The target was an HD domain-containing protein from Ekhidna.

Target sequence: MDSSTIISRVKDYAIEVLSKKLPDNMTYHSINHTLDVVDSAEEIAAKQKIKGDDLEIIQIAAWFHDLGYAKGCENHEQNGANMAREFLSGLSYPPEKIEKIEGCIMATQIPQSPKNNLEKILCDADLMHLAHQDYFKKADLLHKEIETTKFCKIPENEWLRMNQEFLDKHCFFTEYARKNYEVAVKENLKKVRDRLKSWKKAKK

Starting nanobody, numbered sequentially along the chain: QLQLVESGGGLVQAGGSMRLSCAASGTDSPSIFGWHRQAPGKQRELVAKISRLNIDYDDSVKGRFTISRDNTKNTVYLQMNSLKVEDTAVYYCAAIPNPGGTRDYWGQGTQVTVSS

This is the structural model for those sequences.
């Protein structure tokens, strides 16, 4: 089976799962997030000169990485890896490539722990929104989602503080992402800090 | 990754006091801790929560229970005073470590029994 055929089948399956099997309250971990991660992974891979089987592995892993949310929030990375193995084994996909795809999916678990270049690419793609101009829109979607999936609601000031800490500690793994996107992350961090200061002043 | 271990439960007479502890270990740093309880045949309910900026209590325990945290030990406490038979439950520690994950972490629970 050539690469374009396997990617098309994976895409169709992933869109089916994301459109019909995700809980309604997944406002951030939606089909749009997976589409963004696929696009970002392809961008980084192209700039890192990744081709052939390695590109195929990253693309498949990106499509599967969040499908585990269809089975609940707990252990979604492991569930997504299991779904990838089941689907790809049904297509007689090579077991050694399936193992690499599973590794990429598992590496996206926060805190991220990539062990190789392919895993680093997917990890950076998964958090590329930290560098985007629409960062606050995405953060608001995640805030809304976790209020329906966590044991408690999180007040806005605590949410801002949690995001400040996350952005402050964040570093991209790939050379391309570090060179091209770290400044934008720092600009978003500044905006988060400014909002937190404004919140504290309004409370005074 | 985060592991939560509760301690301090047991048997106490009504009107008495008890202190629960929950130690967090692992690679994540908890941002929010919660104490929950589940009485026999009832739903698990949030009793108290503490973050770096906020503390909240369920109305049924206000004035009797105090949640606190020691960030140097990565530990949260629940001081329970003026205990009532209705406070009998398994008490669970829970934590939310970071905004990027949708995962809650839960301890195994500790039994608190308040006798009349």
């Amino acid at each position: 089976m050539d690469s374009s055929t396997i990617i098309s089948r994976v895409k169709d399956y992933a869109i089916e799962v994301l459109s019909k099997k995700l809980p309604d309250n997944m406002t951030y971990h939606s089909i749009n997030h997976t589409l963004d991660v696929v696009d970002s992974a392809e961008e980084i891979a192209a700039k890192q000169k990744i081709k052939g089987d390695d590109l195929e592995i990253i693309q498949i892993a990106a499509w599967f990485h969040d499908l585990g949310y269809a089975k609940g929030c707990e252990n979604h990375e492991q569930n997504g890896a299991n779904m990838a193995r089941e689907f790809l084994s049904g297509l007689s996909y090579p077991p050694e490539k399936i193992e690499k795809i599973e590794g990429c999916i598992m590496a996206t678990q926060i805190p991220q722990s990539p062990k190789n270049n392919l895993e680093k690419i997917l990890c950076d793609a998964d958090l590329m929104h930290l560098a985007h101009q629409d960062y606050f829109k995405k953060a608001d979607l995640l805030h809304k989602e976790i209020e329906t999936t966590k044991f408690c609601k999180i007040p806005e000031n605590e949410w801002l503080r949690m995001n400040q800490e996350f952005l402050d500690k964040h570093c991209f793994f790939t050379e391309y992402a570090r060179k091209n996107y770290e400044v934008a992350v720092k600009e978003n961090l500044k905006k988060v800090r400014d909002r937190l200061k404004s919140w504290k002043k309004a409370k005074k | 990754q985060l592991q939560l271990v509760e301690s301090g439960g047991g048997l106490v007479q009504a009107g008495g006091s008890m202190r629960l502890s929950c130690a967090a270990s692992g690679t994540d740093s908890p941002s929010i801790f919660g104490w929950h309880r589940q009485a026999p045949g009832k739903q698990r309910e949030l009793v108290a929560k503490i973050s770096r900026l906020n503390i909240d209590y369920d109305d049924s325990v206000k004035g009797r229970f105090t949640i606190s945290r020691d960030n140097t030990k990565n530990t949260v406490y629940l001081q329970m005073n003026s205990l009532k038979v209705e406070d009998t439950a398994v008490y669970y520690c829970a934590a939310i470590p970071n905004p990027g994950g949708t995962r809650d972490y839960w301890g195994q629970g500790t039994q608190v029994t308040v006798s009349s």

All structures and binding effects described here are model predictions, not experimental findings.

## Variant 1: S51G

S51G on this target: a probable improvement in binding over the start. In CDR2, S51 had hydrogen-bonded to and packed against the target's helical E158, which glycine only grazed. Elsewhere, binder R52 lost an unfavorable approach to target R161 and formed a salt bridge with target E165, while binder D28 paired with target K169. Removing the side chain may have let the binder settle into a better charge match along the helix. This variant became the incumbent.

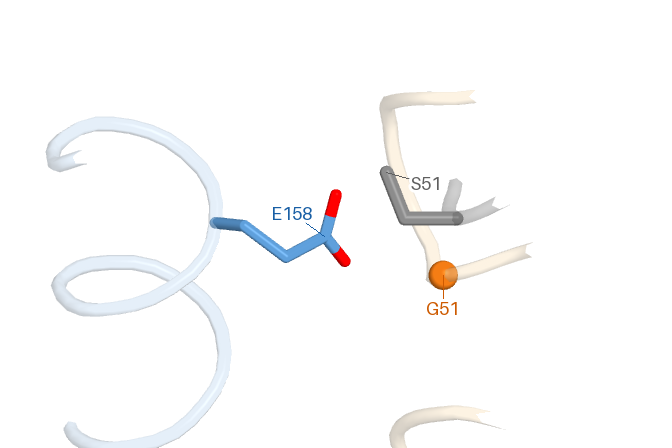
S51G beside target E158, with the old side chain in gray, the new residue in orange and the target's residues in blue. In every panel, a dashed line is a polar contact in that particular model; the description keeps to bonds found in a majority of the models.

## Variant 2: N54R

N54R was a large predicted loss for binding. N54, also in CDR2, had hydrogen-bonded to target N157 and, through its backbone, to target E158. The arginine variant could not be placed reliably, so its contacts were unknown. A long, charged side chain was plausibly a poor substitute for a compact amide making short-range bonds. The incumbent stayed.

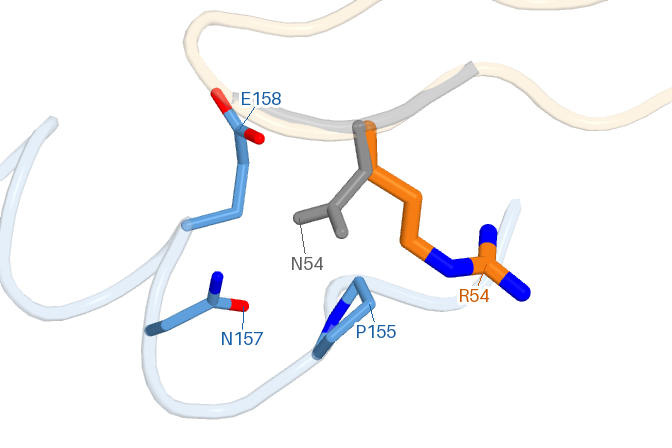
N54R laid onto the earlier design's pose, near target P155, N157 and E158.

## Variant 3: I96F

With I96F in place, predicted binding fell sharply. I96 in CDR3 had rested against K150 and F151 in a target loop. Phenylalanine kept F151 and reached target I146, I154 and M162, but left K150. The binder also lost its D28 salt bridge, L46's packing on target F151 and R52's on target R161. The ring seemed to win local contacts at the expense of the wider fit, and I96 was retained.

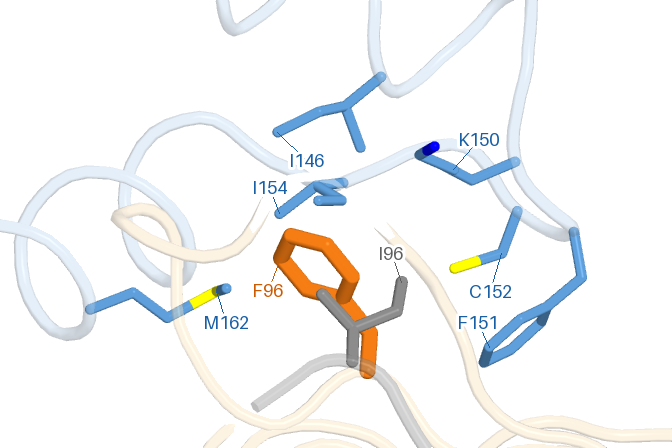
I96F among target I146, K150, F151, I154 and M162.

## Variant 4: D28T

Once D28T was in the sequence, computed affinity was essentially unchanged. This CDR1 swap gave up the salt bridge to target K169 for a faint touch on target P111, and binder I32 slipped off target C152. That suggested the salt bridge was worth little, as is common where water competes for the charges. The swap was not carried forward.

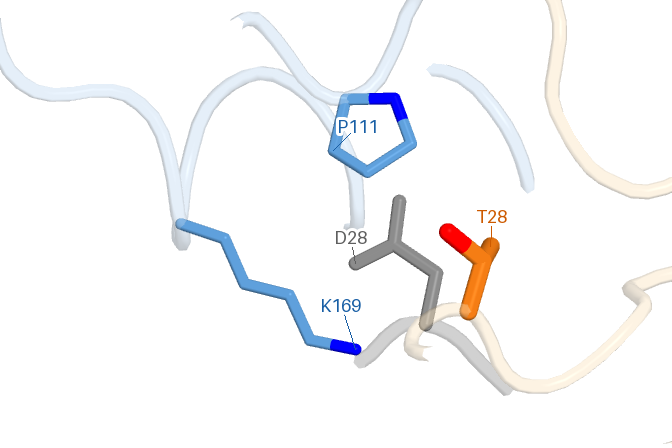
D28T with target P111 and K169.

## Variant 5: L53R

According to the prediction, L53R made the binder much worse at holding the target. The CDR2 leucine had lain against target N157, E158 and R161, with a backbone hydrogen bond to E158. No dependable binding geometry emerged for arginine. Placing a positive charge beside target R161 while removing compact hydrophobic packing was a likely cause. The incumbent kept L53.

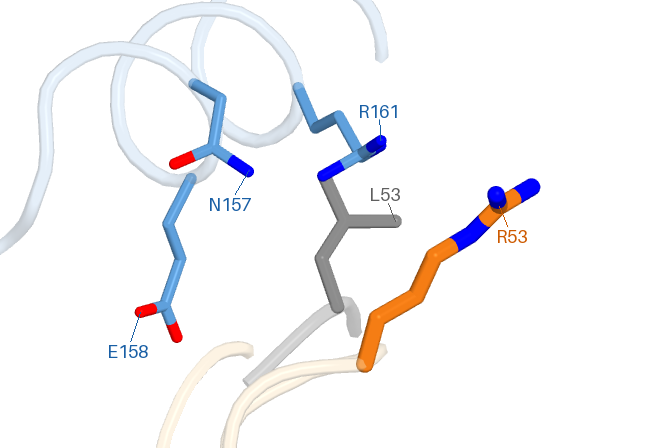
L53R with target N157, E158 and R161.

## Variant 6: F33V

F33V against the incumbent: a probable wash. Both side chains at this CDR1 position only brushed target F151, and the one contact lost was between binder I32 and target C152. The aromatic ring apparently contributed little to the interface, but trimming it offered no advantage, so F33 stayed.

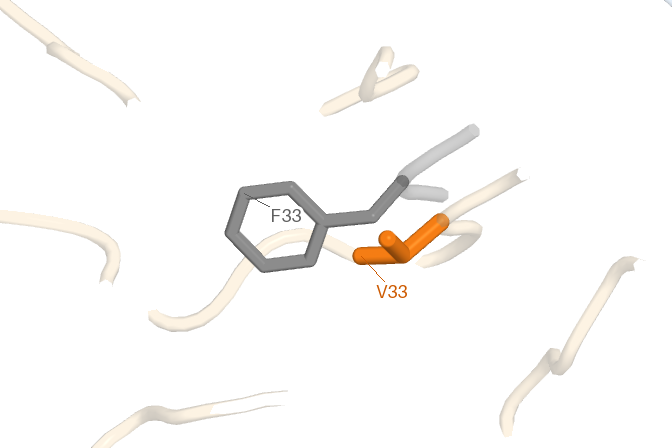
F33V, with no target residue close enough to be drawn.

## Variant 7: S31H

S31H was a heavy loss for modelled binding. The small CDR1 serine had sat against M162 on the target helix, whereas the histidine variant had no trustworthy placement. The simplest inference was that an imidazole ring needed more room than this spot allowed. The swap was dropped.

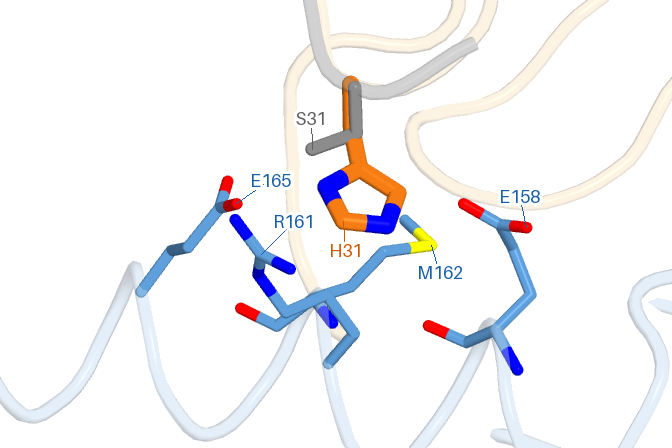
S31H laid onto the earlier design's pose, near target E158, R161, M162 and E165.

## Variant 8: Y105R

With Y105R in place, expected binding dropped steeply. Y105 in CDR3 had made no steady target contact, and arginine only just reached target N75. The changes showed up mostly in its neighbors: binder R103 gained a salt bridge to target E77, but T102 lost its packing on target Y69 and D104 its hydrogen bond to the target's F151 backbone. The binder's D28 salt bridge went too. The tyrosine, which was kept, may have supported the shape of CDR3.

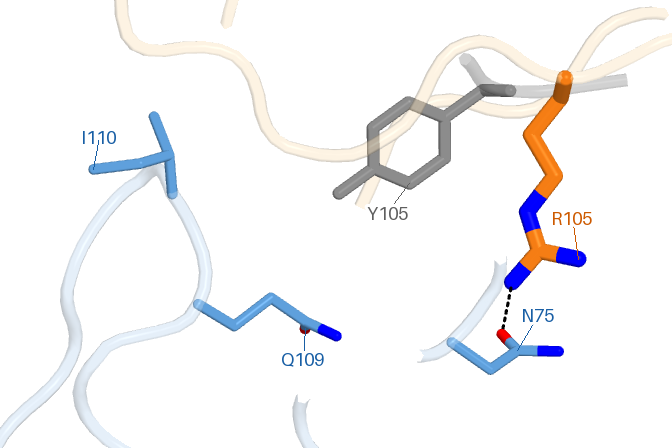
Y105R with target N75, Q109 and I110.

## Variant 9: R103I

Once R103I was in the sequence, predicted affinity was far lower. R103 in CDR3 had hydrogen-bonded to N75 in a target loop. An isoleucine side chain cannot make that bond, and its branching restricts the backbone. Either might have mattered, but the modelled complex was too uncertain to tell. The incumbent stood.

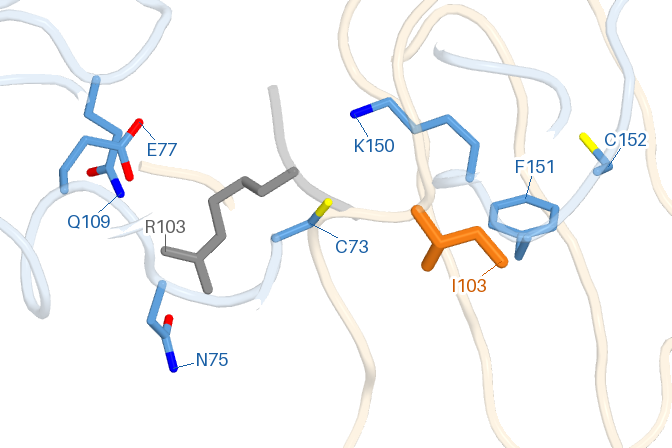
R103I laid onto the earlier design's pose, near target N75, E77, Q109 and K150.

## Variant 10: R103Y

The prediction had R103Y leaving the binder much less able to hold the target. Tyrosine's hydroxyl could in principle have replaced arginine's bond to target N75, yet again no convincing complex formed. Together with isoleucine, this hinted that largely hydrophobic side chains suited this polar patch poorly. R103 remained.

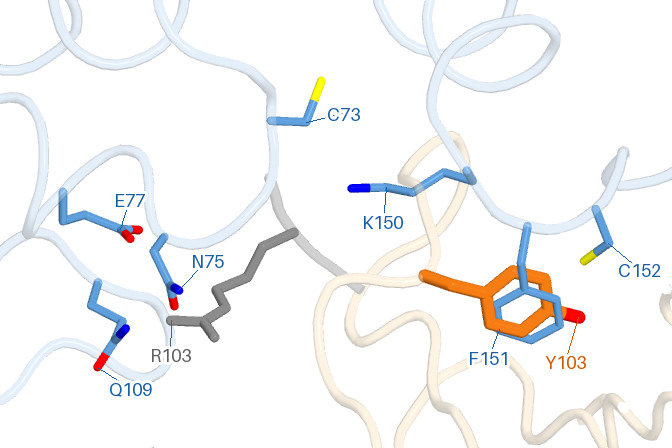
R103Y laid onto the earlier design's pose, near target N75, E77, Q109 and K150.

## Variant 11: G100Y

G100Y on this target: a probable improvement, and a large one. G100 in CDR3 had scarcely reached target I110. Tyrosine packed against target I110, L127, H129, L130, L142 and F166, and hydrogen-bonded to H129. It appeared to fill a mostly hydrophobic pocket that glycine had left empty, burying its ring while finding a polar partner. S51G/G100Y became the incumbent.

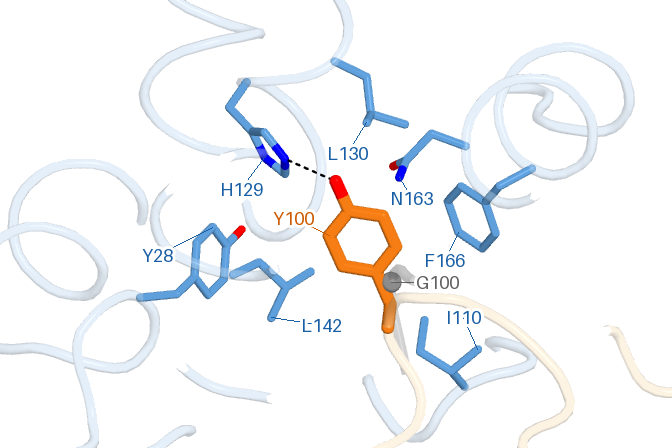
G100Y among target I110, H129, L130, L142 and F166.

## Variant 12: N98D

N98D was binding-neutral in the prediction. The CDR3 asparagine had made glancing contacts with target I110, M162 and F166, and aspartate packed more definitely on F166. The two are nearly the same size and the new charge found no partner, which may explain the indifference. The incumbent kept N98.

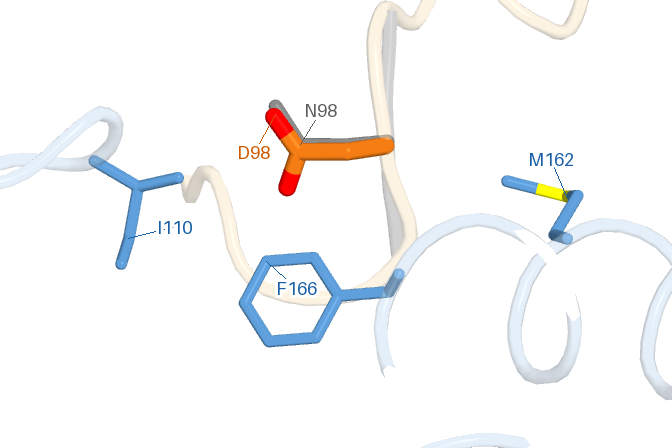
N98D with target I110, M162 and F166.

## Variant 13: P99Y

With P99Y in place, computed binding fell. P99 in CDR3 had nestled against W159, M162, N163 and F166 on the target helix. Tyrosine kept only F166 and reached toward target I110 and P111. The binder picked up contacts elsewhere, including a salt bridge from D104 to target K150, but I32 came off target E158 and M162, and L53 off target R161. Compact, rigid proline probably seated the binder better on the helix, and it was retained.

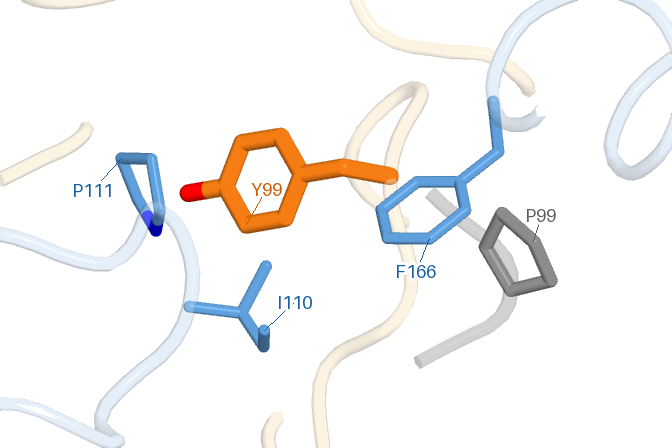
P99Y with the old binder laid onto the new pose, near target I110, P111 and F166.

## Variant 14: G101D

Once G101D was in the sequence, modelled affinity was higher. This CDR3 position traded a backbone hydrogen bond to target K150 for packing on target I110. Binder N54 gained packing on target P155, N98 on target F166, and T102 a hydrogen bond to target Y69. Lost were binder Q1's bond to target Q109, T102's packing on target H76 and D104's on target K150.

Aspartate against isoleucine is no obvious chemical match, so the direct contact did not explain the gain, though a less flexible loop might have. S51G/G100Y/G101D became the incumbent.

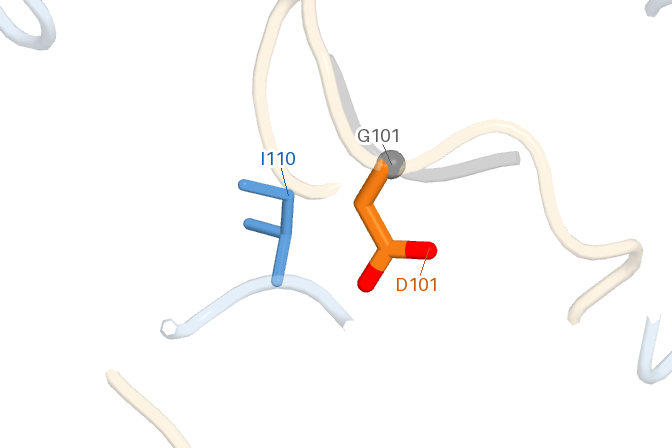
G101D beside target I110.

## Variant 15: R52L

According to the prediction, R52L made the binder no better or worse at holding the target. R52 in CDR2 had packed on target R161 and E165 and formed a salt bridge with the latter. Leucine exchanged E165 for target M162, keeping R161 and the backbone hydrogen bond to target E158, while binder N54 left target P155. The salt bridge looked dispensable, but the incumbent stayed.

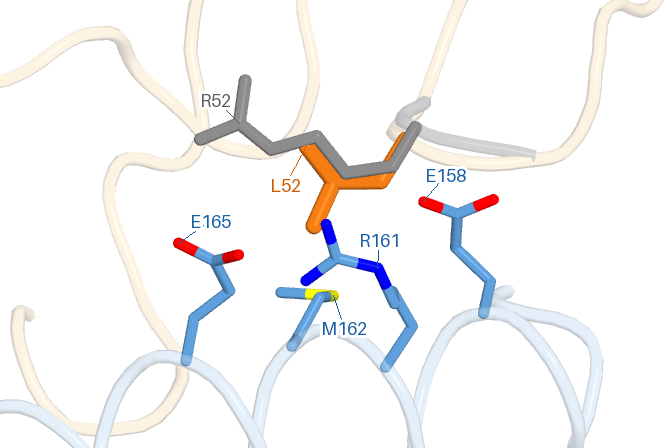
R52L with target E158, R161, M162 and E165.

## Variant 16: R52I

R52I against the incumbent: a probable wash. Like leucine, isoleucine gave up target E165, lay against target R161 and M162, and preserved the backbone bond to target E158. Binder N54 again lost target P155. Where the side chain branched seemed not to matter, and the swap was set aside.

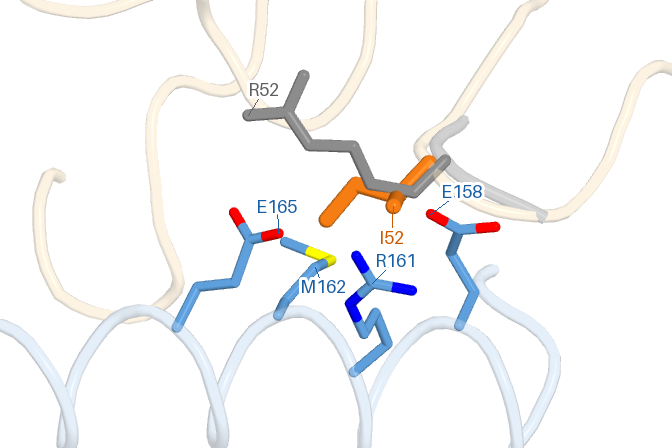
R52I with target E158, R161, M162 and E165.

## Variant 17: R52S

R52S was neutral for predicted binding. Serine lost both the packing and the salt bridge, keeping only the backbone bond to target E158, and binder N54 lost its hydrogen bond to target N157. That backbone bond was common to every residue tried here, suggesting that the main chain mattered more than the side chain. R52 stayed.

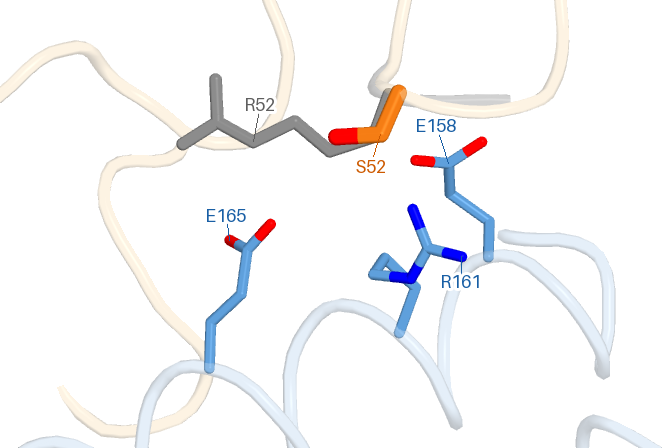
R52S with target E158, R161 and E165.

## Variant 18: R103D

With R103D in place, expected binding stayed level. In this incumbent, R103 packed on target Q109 and hydrogen-bonded to the target's I110 backbone. Aspartate bonded to the target's N75 backbone instead, despite sitting near the like charges of target E74 and E77. Both residues bonded through their own backbone to target K150.

A positive charge was evidently not required. Polarity may have separated aspartate from isoleucine and tyrosine, but those were tested before G100Y/G101D, which could have made the position more forgiving. The swap was not kept.

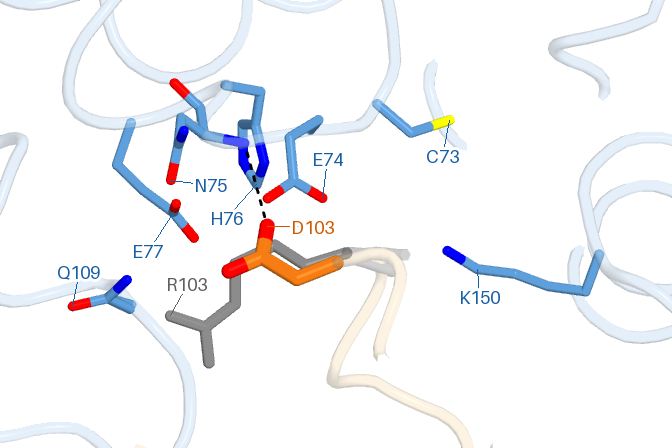
R103D with target E74, N75, E77, Q109 and K150.

## The final design and what the predictions favor

The overall best was S51G/G100Y/G101D, with a confidently modelled interface and far better predicted binding than the start.

Final sequence: QLQLVESGGGLVQAGGSMRLSCAASGTDSPSIFGWHRQAPGKQRELVAKIGRLNIDYDDSVKGRFTISRDNTKNTVYLQMNSLKVEDTAVYYCAAIPNPYDTRDYWGQGTQVTVSS

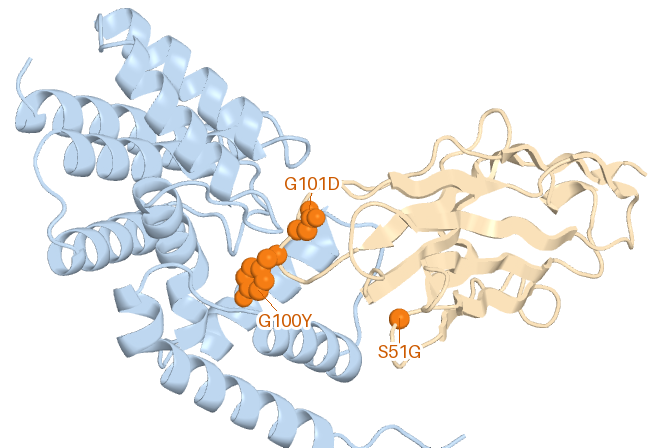
The whole final complex, with the target in pale blue, the binder in pale orange and the side chains that differ from the start as orange spheres.

The predictions favor a binder whose CDR3 fills the target's hydrophobic pocket around I110, L130, L142 and F166. Tyrosine at binder position 100 did so while bonding to target H129, with proline preferred at 99 and aspartate over glycine at 101. Target F151 appeared to be another anchor, surrounded by binder I32, H36, L46, A94, I96 and W106. Of those, only 96 was varied, and isoleucine suited it far better than phenylalanine.

Along the target helix starting at N157, the predictions favor small binder residues at 31 and 51, leucine at 53 and asparagine at 54, with the CDR2 backbone bonding to target E158. Binder positions 28, 33, 52 and 98 tolerated the swaps tried, even when a salt bridge was lost. The swaps to avoid in the binder are added bulk at 31, 96 or 99, arginine at 53, 54 or 105, and probably hydrophobic side chains at 103.